Fitting a nanobody to the loops of a ferredoxin-like subunit

A site made mostly of loops poses a mixed chemical problem: its exposed backbone needs hydrogen-bond partners, while its nonpolar side chains need covering without stranding the charged groups nearby. Here the site belongs to the delta subunit of a bacterial 2-oxoglutarate/2-oxoacid ferredoxin oxidoreductase, a ferredoxin-like 4Fe-4S binding protein, and the binder is a 121-residue nanobody. All structures and binding outcomes are computational estimates, and none has been measured.

Target sequence: MGKPKLKQHHINRDWCKGCGICVEFCPKNVLELDSRDKVTAVRPQDCICCKLCELRCPDLAIEIEIEE

Starting nanobody: EVKLVESGGGLVQPGGSLRLSCAASGRNIIIWVMGWYRQTPGKQRDLVAGIDIGGITEYGDSVKGRFTISRDNTKNTVYLQMNSLKPEDTAVYYCAADGLDYDTFYWSPYWGQGTQVTVSS

The two are predicted to dock like this:
């Protein structure tokens, strides 16, 4: 048995409006806004799969895929 | 604080069946994986069965085909149906869980106190 492991973030750049909610509430600082105000996973190895980013994004622009 | 409450153990004849239950309770915790380990004196705890929140199961080699794990996510409860029991299944069975605490953002293992299963004539 074990903890969930992140496979990747799925980010729809067209839907992302750059509100920064996911960045501010990520407990492990995995996410940042790029120069176009679009969310990017810059430290995906630190993700703990809490799903806060996908649950709190008002634009439905980010979700996570968990291995297995 | 997360608590795991086990029930359903006991004495059974070879070839018999038992059903174990384990209920997890806690505040602000997501229980990702629940399952069962077993231990005989002087040995390490061995995986019996596990089930994640999405229903994906894992079984120890010695119990495949005889034991079935299931989960009720609305009650945070896991069940282990043990069929065709053998004397070598005699052990203390421990409920186990891995959970994410949303107050600390740490994954932590949790263990029950154990329940004795004895398979003997």

Numbering runs sequentially along each chain, with no antibody scheme. In the nanobody's CDR1, Trp32 rests against target Lys3, Pro4 and Ile66, while Val33 joins framework Tyr37 against target Met1. From CDR3, Leu100, Tyr102, Phe105 and Trp107 also reach the target. Each round is compared with the reference, the best design so far, and substitutions are always in the nanobody.

The first round changes Trp32 to Tyr and Tyr106 to Asp, and the variant comes out far behind in the prediction. No reliable bound arrangement remains. Tyr106 has no steady contact to lose, so the likelier cause is the smaller ring at position 32, facing target Lys3, Pro4 and Ile66, though this pair cannot establish that.

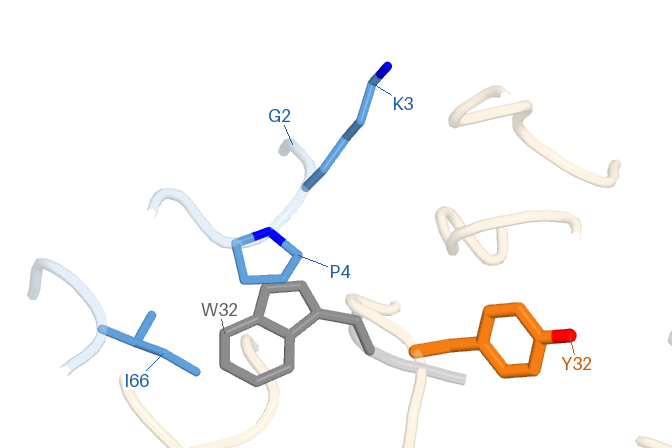
Trp32 to Tyr is overlaid on the reference pose, with the old side chain gray, the new one orange, and target Gly2, Lys3, Pro4 and Ile66 blue. The close-ups each come from a single predicted structure, whose polar contacts are dashed; the discussion ignores those that don't recur across predictions.

Trp107 to Glu, made alone, falls far behind. The tryptophan lies against target Lys3 and Pro4 and hydrogen-bonds to the backbone of target Ile48, whereas the variant cannot be placed with confidence. Glutamate might seem a good partner for lysine, but it lacks both the broad ring and the side-chain hydrogen-bond donor, which probably matter more here.

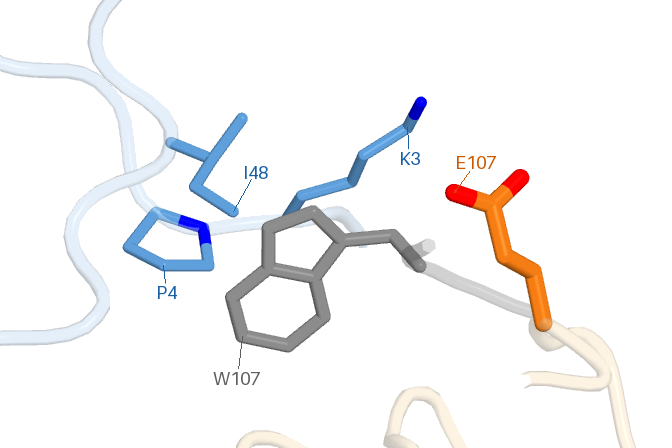
Trp107 to Glu is overlaid on the reference pose beside target Lys3, Pro4 and Ile48.

Pairing Gly35 to Val with Trp107 to Arg also lands far behind, with no dependable complex. Arginine can donate hydrogen bonds, but its flexible chain may be a poor replacement for a rigid ring against target Lys3 and Pro4. Valine adds bulk where glycine grazes target Met1, so either substitution could be responsible.

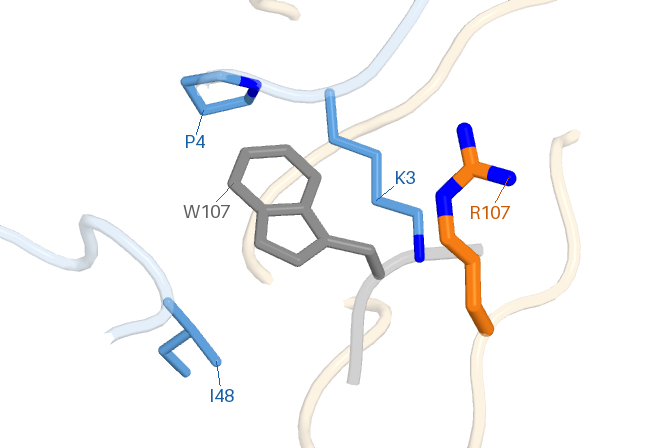
Trp107 to Arg is overlaid on the reference pose beside target Lys3, Pro4 and Ile48.

With Ala96 to Val and Tyr102 to Ile, the design comes out far behind, and its placement is uncertain. Tyr102 covers target Cys50 and Leu52 and hydrogen-bonds to the Cys50 backbone, which an isoleucine side chain cannot do. Ala96 only brushes target Met1, although enlarging it may contribute too.

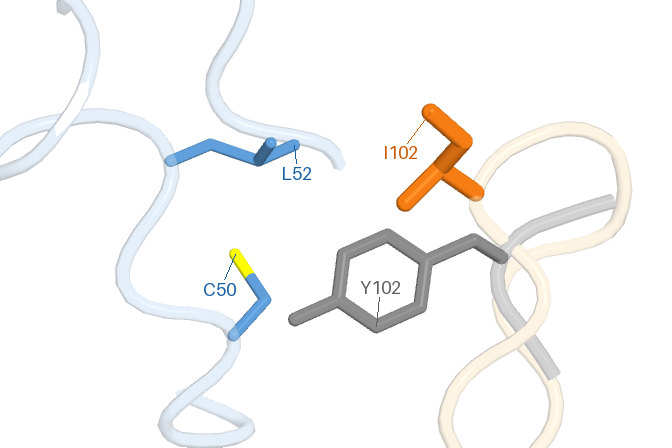
Tyr102 to Ile is shown with target Cys50 and Leu52.

Next come Glu58 to Leu and Leu100 to Gly, which the prediction puts far behind, without a settled binding mode. Glu58, in CDR2, hardly meets target Met1, but Leu100 sits against target Ile48 and Cys50. Glycine removes that nonpolar cover and may also loosen CDR3.

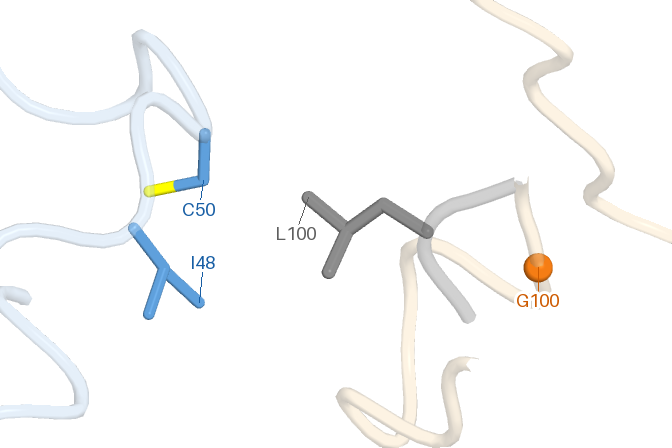
Leu100 to Gly is overlaid on the reference pose beside target Ile48 and Cys50.

Asp52 to Pro, together with Tyr106 to Asp, comes out ahead in the prediction, and both enter the reference. Neither position holds a steady target contact before or after, so contacts do not explain the gain. Proline might stiffen CDR2, and aspartate might suit an exposed spot in CDR3, but their effects cannot be separated.

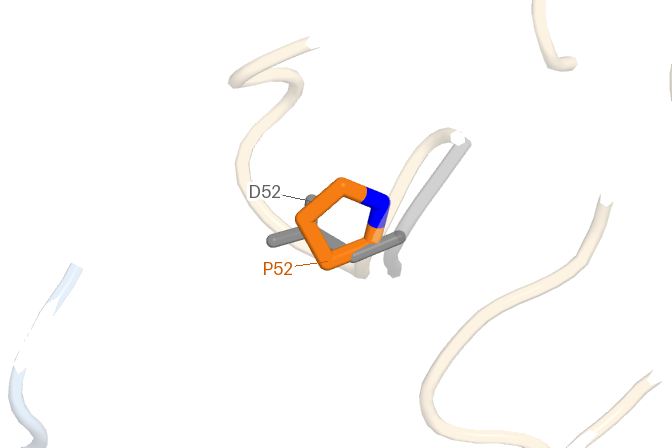
Asp52 to Pro is shown, with no target residue near enough to draw.

Gly35 to Leu, on its own, falls far behind this new reference. The CDR1 glycine just reaches target Met1, and with leucine the nanobody finds no convincing fit. The lack of a side chain may leave room for the methionine or for neighboring nanobody residues, which would also fit the earlier valine result.

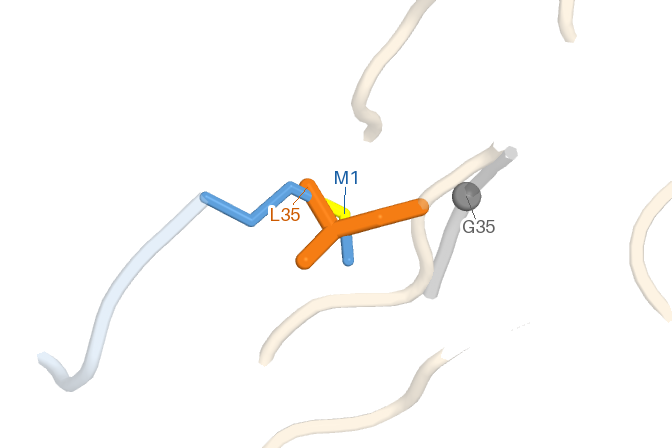
Gly35 to Leu is overlaid on the reference pose beside target Met1.

Changing Leu100 to Arg and Phe105 to Leu leaves the design far behind, with no trustworthy contacts to inspect. In the reference, Leu100 covers target Ile48 and Cys50, and Phe105 spans target Pro27, Ile48 and Leu52. A charge and a smaller side chain plausibly suit this nonpolar patch less well.

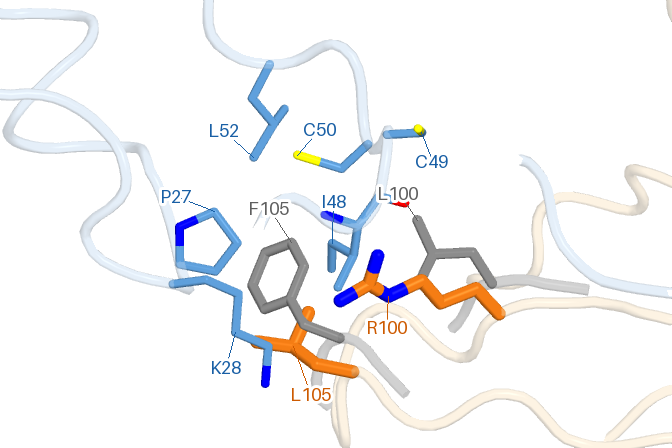
Leu100 to Arg and Phe105 to Leu are overlaid on the reference pose beside target Pro27, Lys28, Ile48, Cys49, Cys50 and Leu52.

At the same positions, Leu100 to Ile and Phe105 to Tyr likewise come out far behind, and the complex is again poorly defined. Isoleucine moves a branch closer to the backbone, and tyrosine adds a hydroxyl. The patch seems sensitive to shape or polarity at one or both positions, even when the substitutions are conservative.

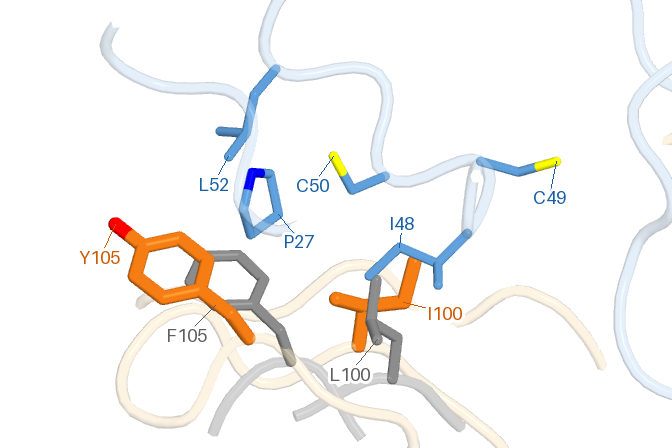
Leu100 to Ile and Phe105 to Tyr are shown with target Pro27, Ile48, Cys49, Cys50 and Leu52.

The prediction places Tyr102 to Leu with Trp107 to Asp far behind and offers no firm arrangement. Both original rings combine packing with a hydrogen bond, to the backbone of target Cys50 and Ile48 respectively. The smaller replacements probably cannot fill these double roles.

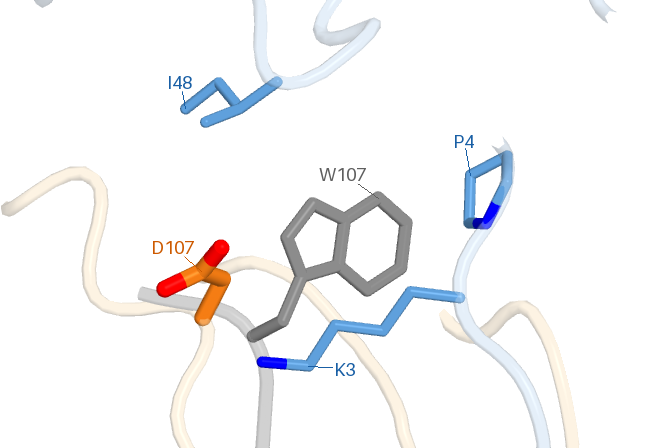
Trp107 to Asp is shown with target Lys3, Pro4 and Ile48.

A round combining Ile56 to Leu and Tyr102 to Asn ends far behind, with the nanobody's position unresolved. Asparagine can form hydrogen bonds but is probably too short to replace tyrosine across target Cys50 and Leu52. Ile56, in CDR2, leans on target Glu68, so its reshaping may also count.

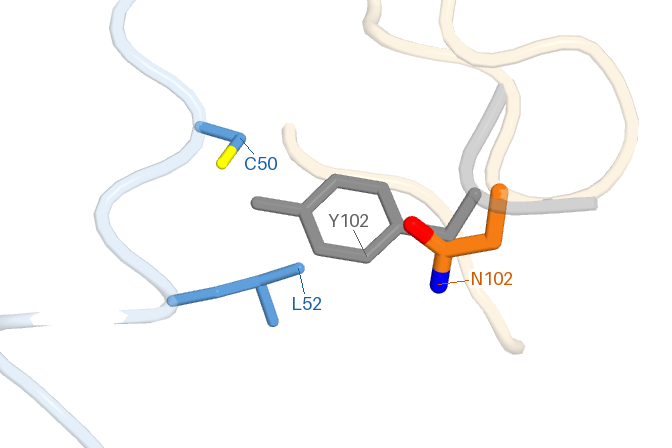
Tyr102 to Asn is shown with target Cys50 and Leu52.

Gly54 to Ser and Gly99 to Ala come out ahead together and are carried forward. Neither the old nor the new residues touch the target consistently. Replacing glycine narrows the backbone's choices, so CDR2 or CDR3 may hold its shape more readily, but the contacts do not confirm this.

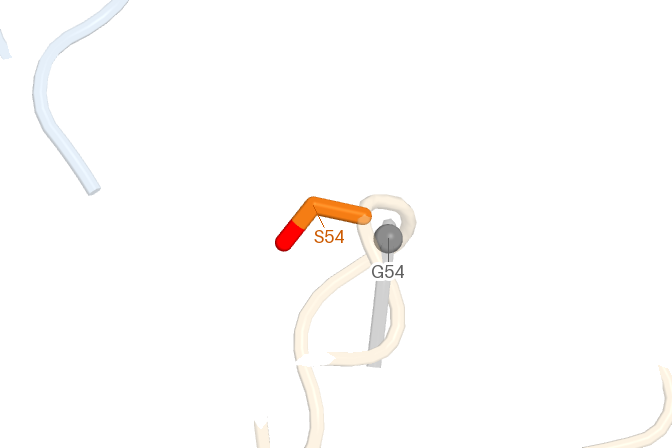
Gly54 to Ser is shown, with no target residue near enough to draw.

Trp32 to Tyr, now made alone, finishes far behind and has no reliable placement. In the current reference, Trp32 hydrogen-bonds to the backbone of target Gly2 as well as covering target Lys3, Pro4 and Ile66. This round isolates the substitution and suggests that the position needs tryptophan's size and donor geometry, beyond simply an aromatic ring.

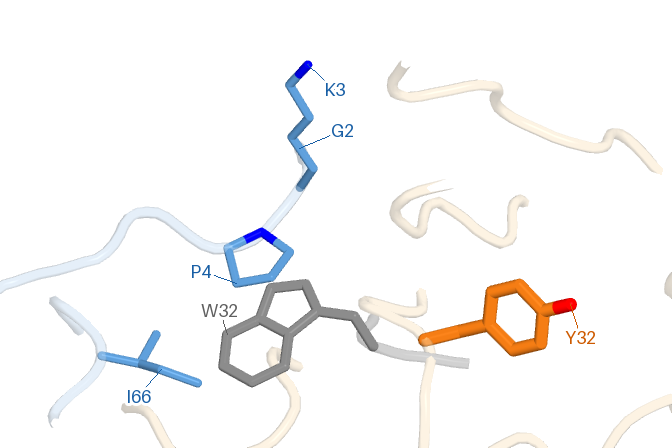
Trp32 to Tyr is overlaid on the reference pose beside target Gly2, Lys3, Pro4 and Ile66.

In CDR2, Ile56 to Arg and Glu58 to Tyr come out far behind. Arg56 meets target Glu68, as isoleucine does, and Tyr58 reaches target Met1, where Glu58 now has no steady contact. These contacts do not explain the loss: an added contact and neighboring opposite charges do not guarantee better predicted binding.

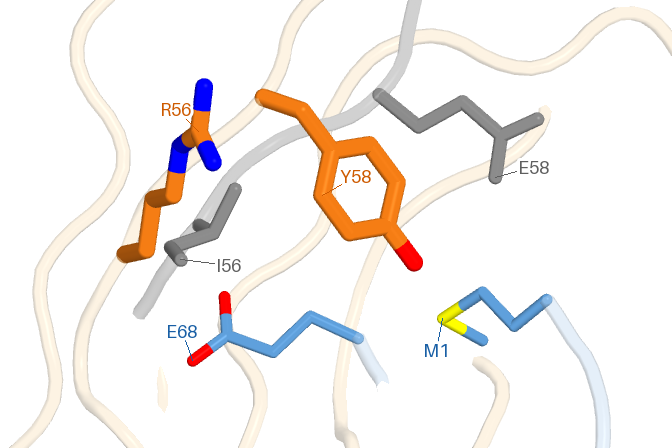
Ile56 to Arg and Glu58 to Tyr are shown with target Met1 and Glu68.

Asp98 to Ser with Leu100 to Lys drops far behind, leaving no credible bound model. Asp98 touches target Gly2 and hydrogen-bonds to its backbone, while Leu100 now rests on target Cys50. Serine may be too short for that bond, and lysine brings charge to a nonpolar contact.

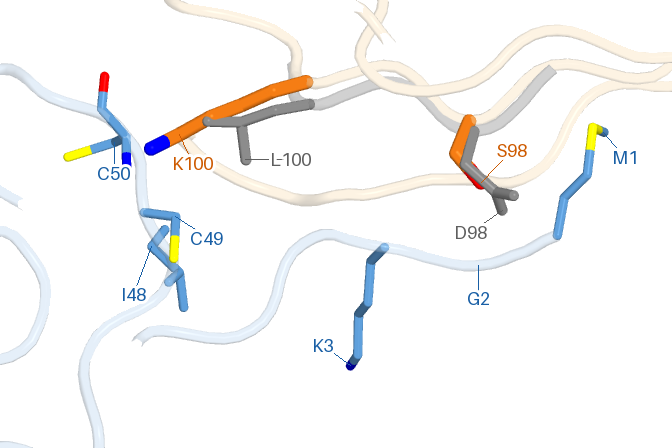
Asp98 to Ser and Leu100 to Lys are overlaid on the reference pose beside target Met1, Gly2, Lys3, Ile48, Cys49 and Cys50.

Ile30 to Tyr, made alone, comes out ahead in the prediction and joins the reference. The CDR1 isoleucine has no steady partner, whereas tyrosine lies against target Lys51. Aromatic rings pack well along lysine's hydrocarbon chain, so this extension of the interface is a likely source of the gain.

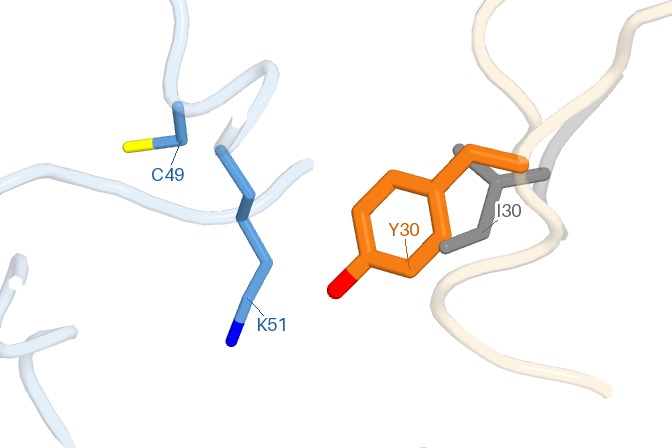
Ile30 to Tyr is shown with target Cys49 and Lys51.

Changing only Asp98 to Arg puts the design far behind, with no well-defined complex. Arginine is longer and oppositely charged, and its side chain cannot accept a hydrogen bond from the backbone of target Gly2. Like the serine variant, it suggests that a short carboxylate suits this spot.

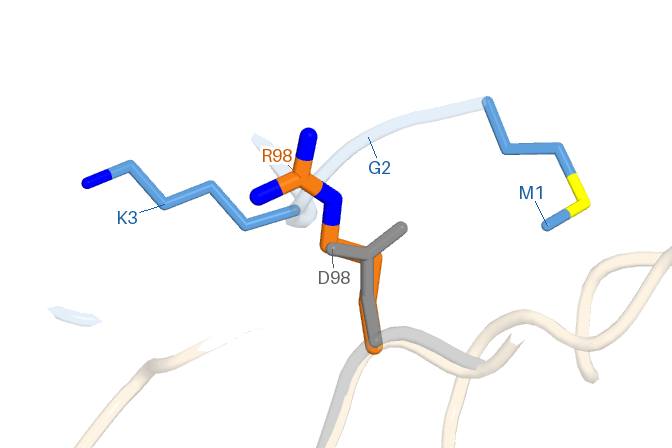
Asp98 to Arg is overlaid on the reference pose beside target Met1, Gly2 and Lys3.

The best design of the series carries Ile30 to Tyr, Asp52 to Pro, Gly54 to Ser, Gly99 to Ala and Tyr106 to Asp. It comes out far ahead of the start in the prediction, and its interface is modelled with moderate confidence.

Final nanobody: EVKLVESGGGLVQPGGSLRLSCAASGRNIYIWVMGWYRQTPGKQRDLVAGIPISGITEYGDSVKGRFTISRDNTKNTVYLQMNSLKPEDTAVYYCAADALDYDTFDWSPYWGQGTQVTVSS

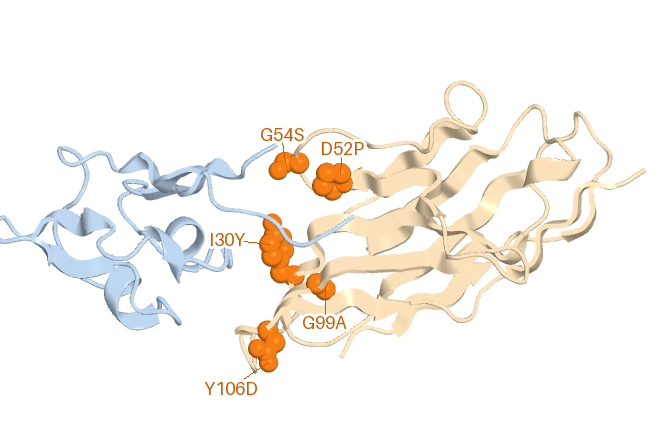
The whole final complex is shown with the target pale blue, the nanobody pale orange, and side chains that differ from the start as orange spheres.

Against this target, the predictions favor a binder that combines broad packing with hydrogen bonds to loop backbone. Nanobody Trp32 and Trp107 cover target Lys3 and Pro4 while bonding to target Gly2 and Ile48 respectively, and nanobody Tyr102 and Asp98 bond to target Cys50 and Gly2. The binder's Leu100 and Phe105 supply nonpolar cover for the patch formed by target Pro27, Ile48, Cys50 and Leu52. Its Val33, Tyr37 and Leu47 surround target Met1, with Tyr37 also bonding to that backbone, and its Tyr30 adds a ring against target Lys51.

The predictions disfavor replacing either interface tryptophan, adding bulk at position 35 or reversing the charge at 98. On the less direct evidence of paired substitutions, they also disfavor altering Leu100, Tyr102, Phe105 or the Ile56 and Glu58 pair. They favor keeping this core intact and varying loop positions that have no steady target contact.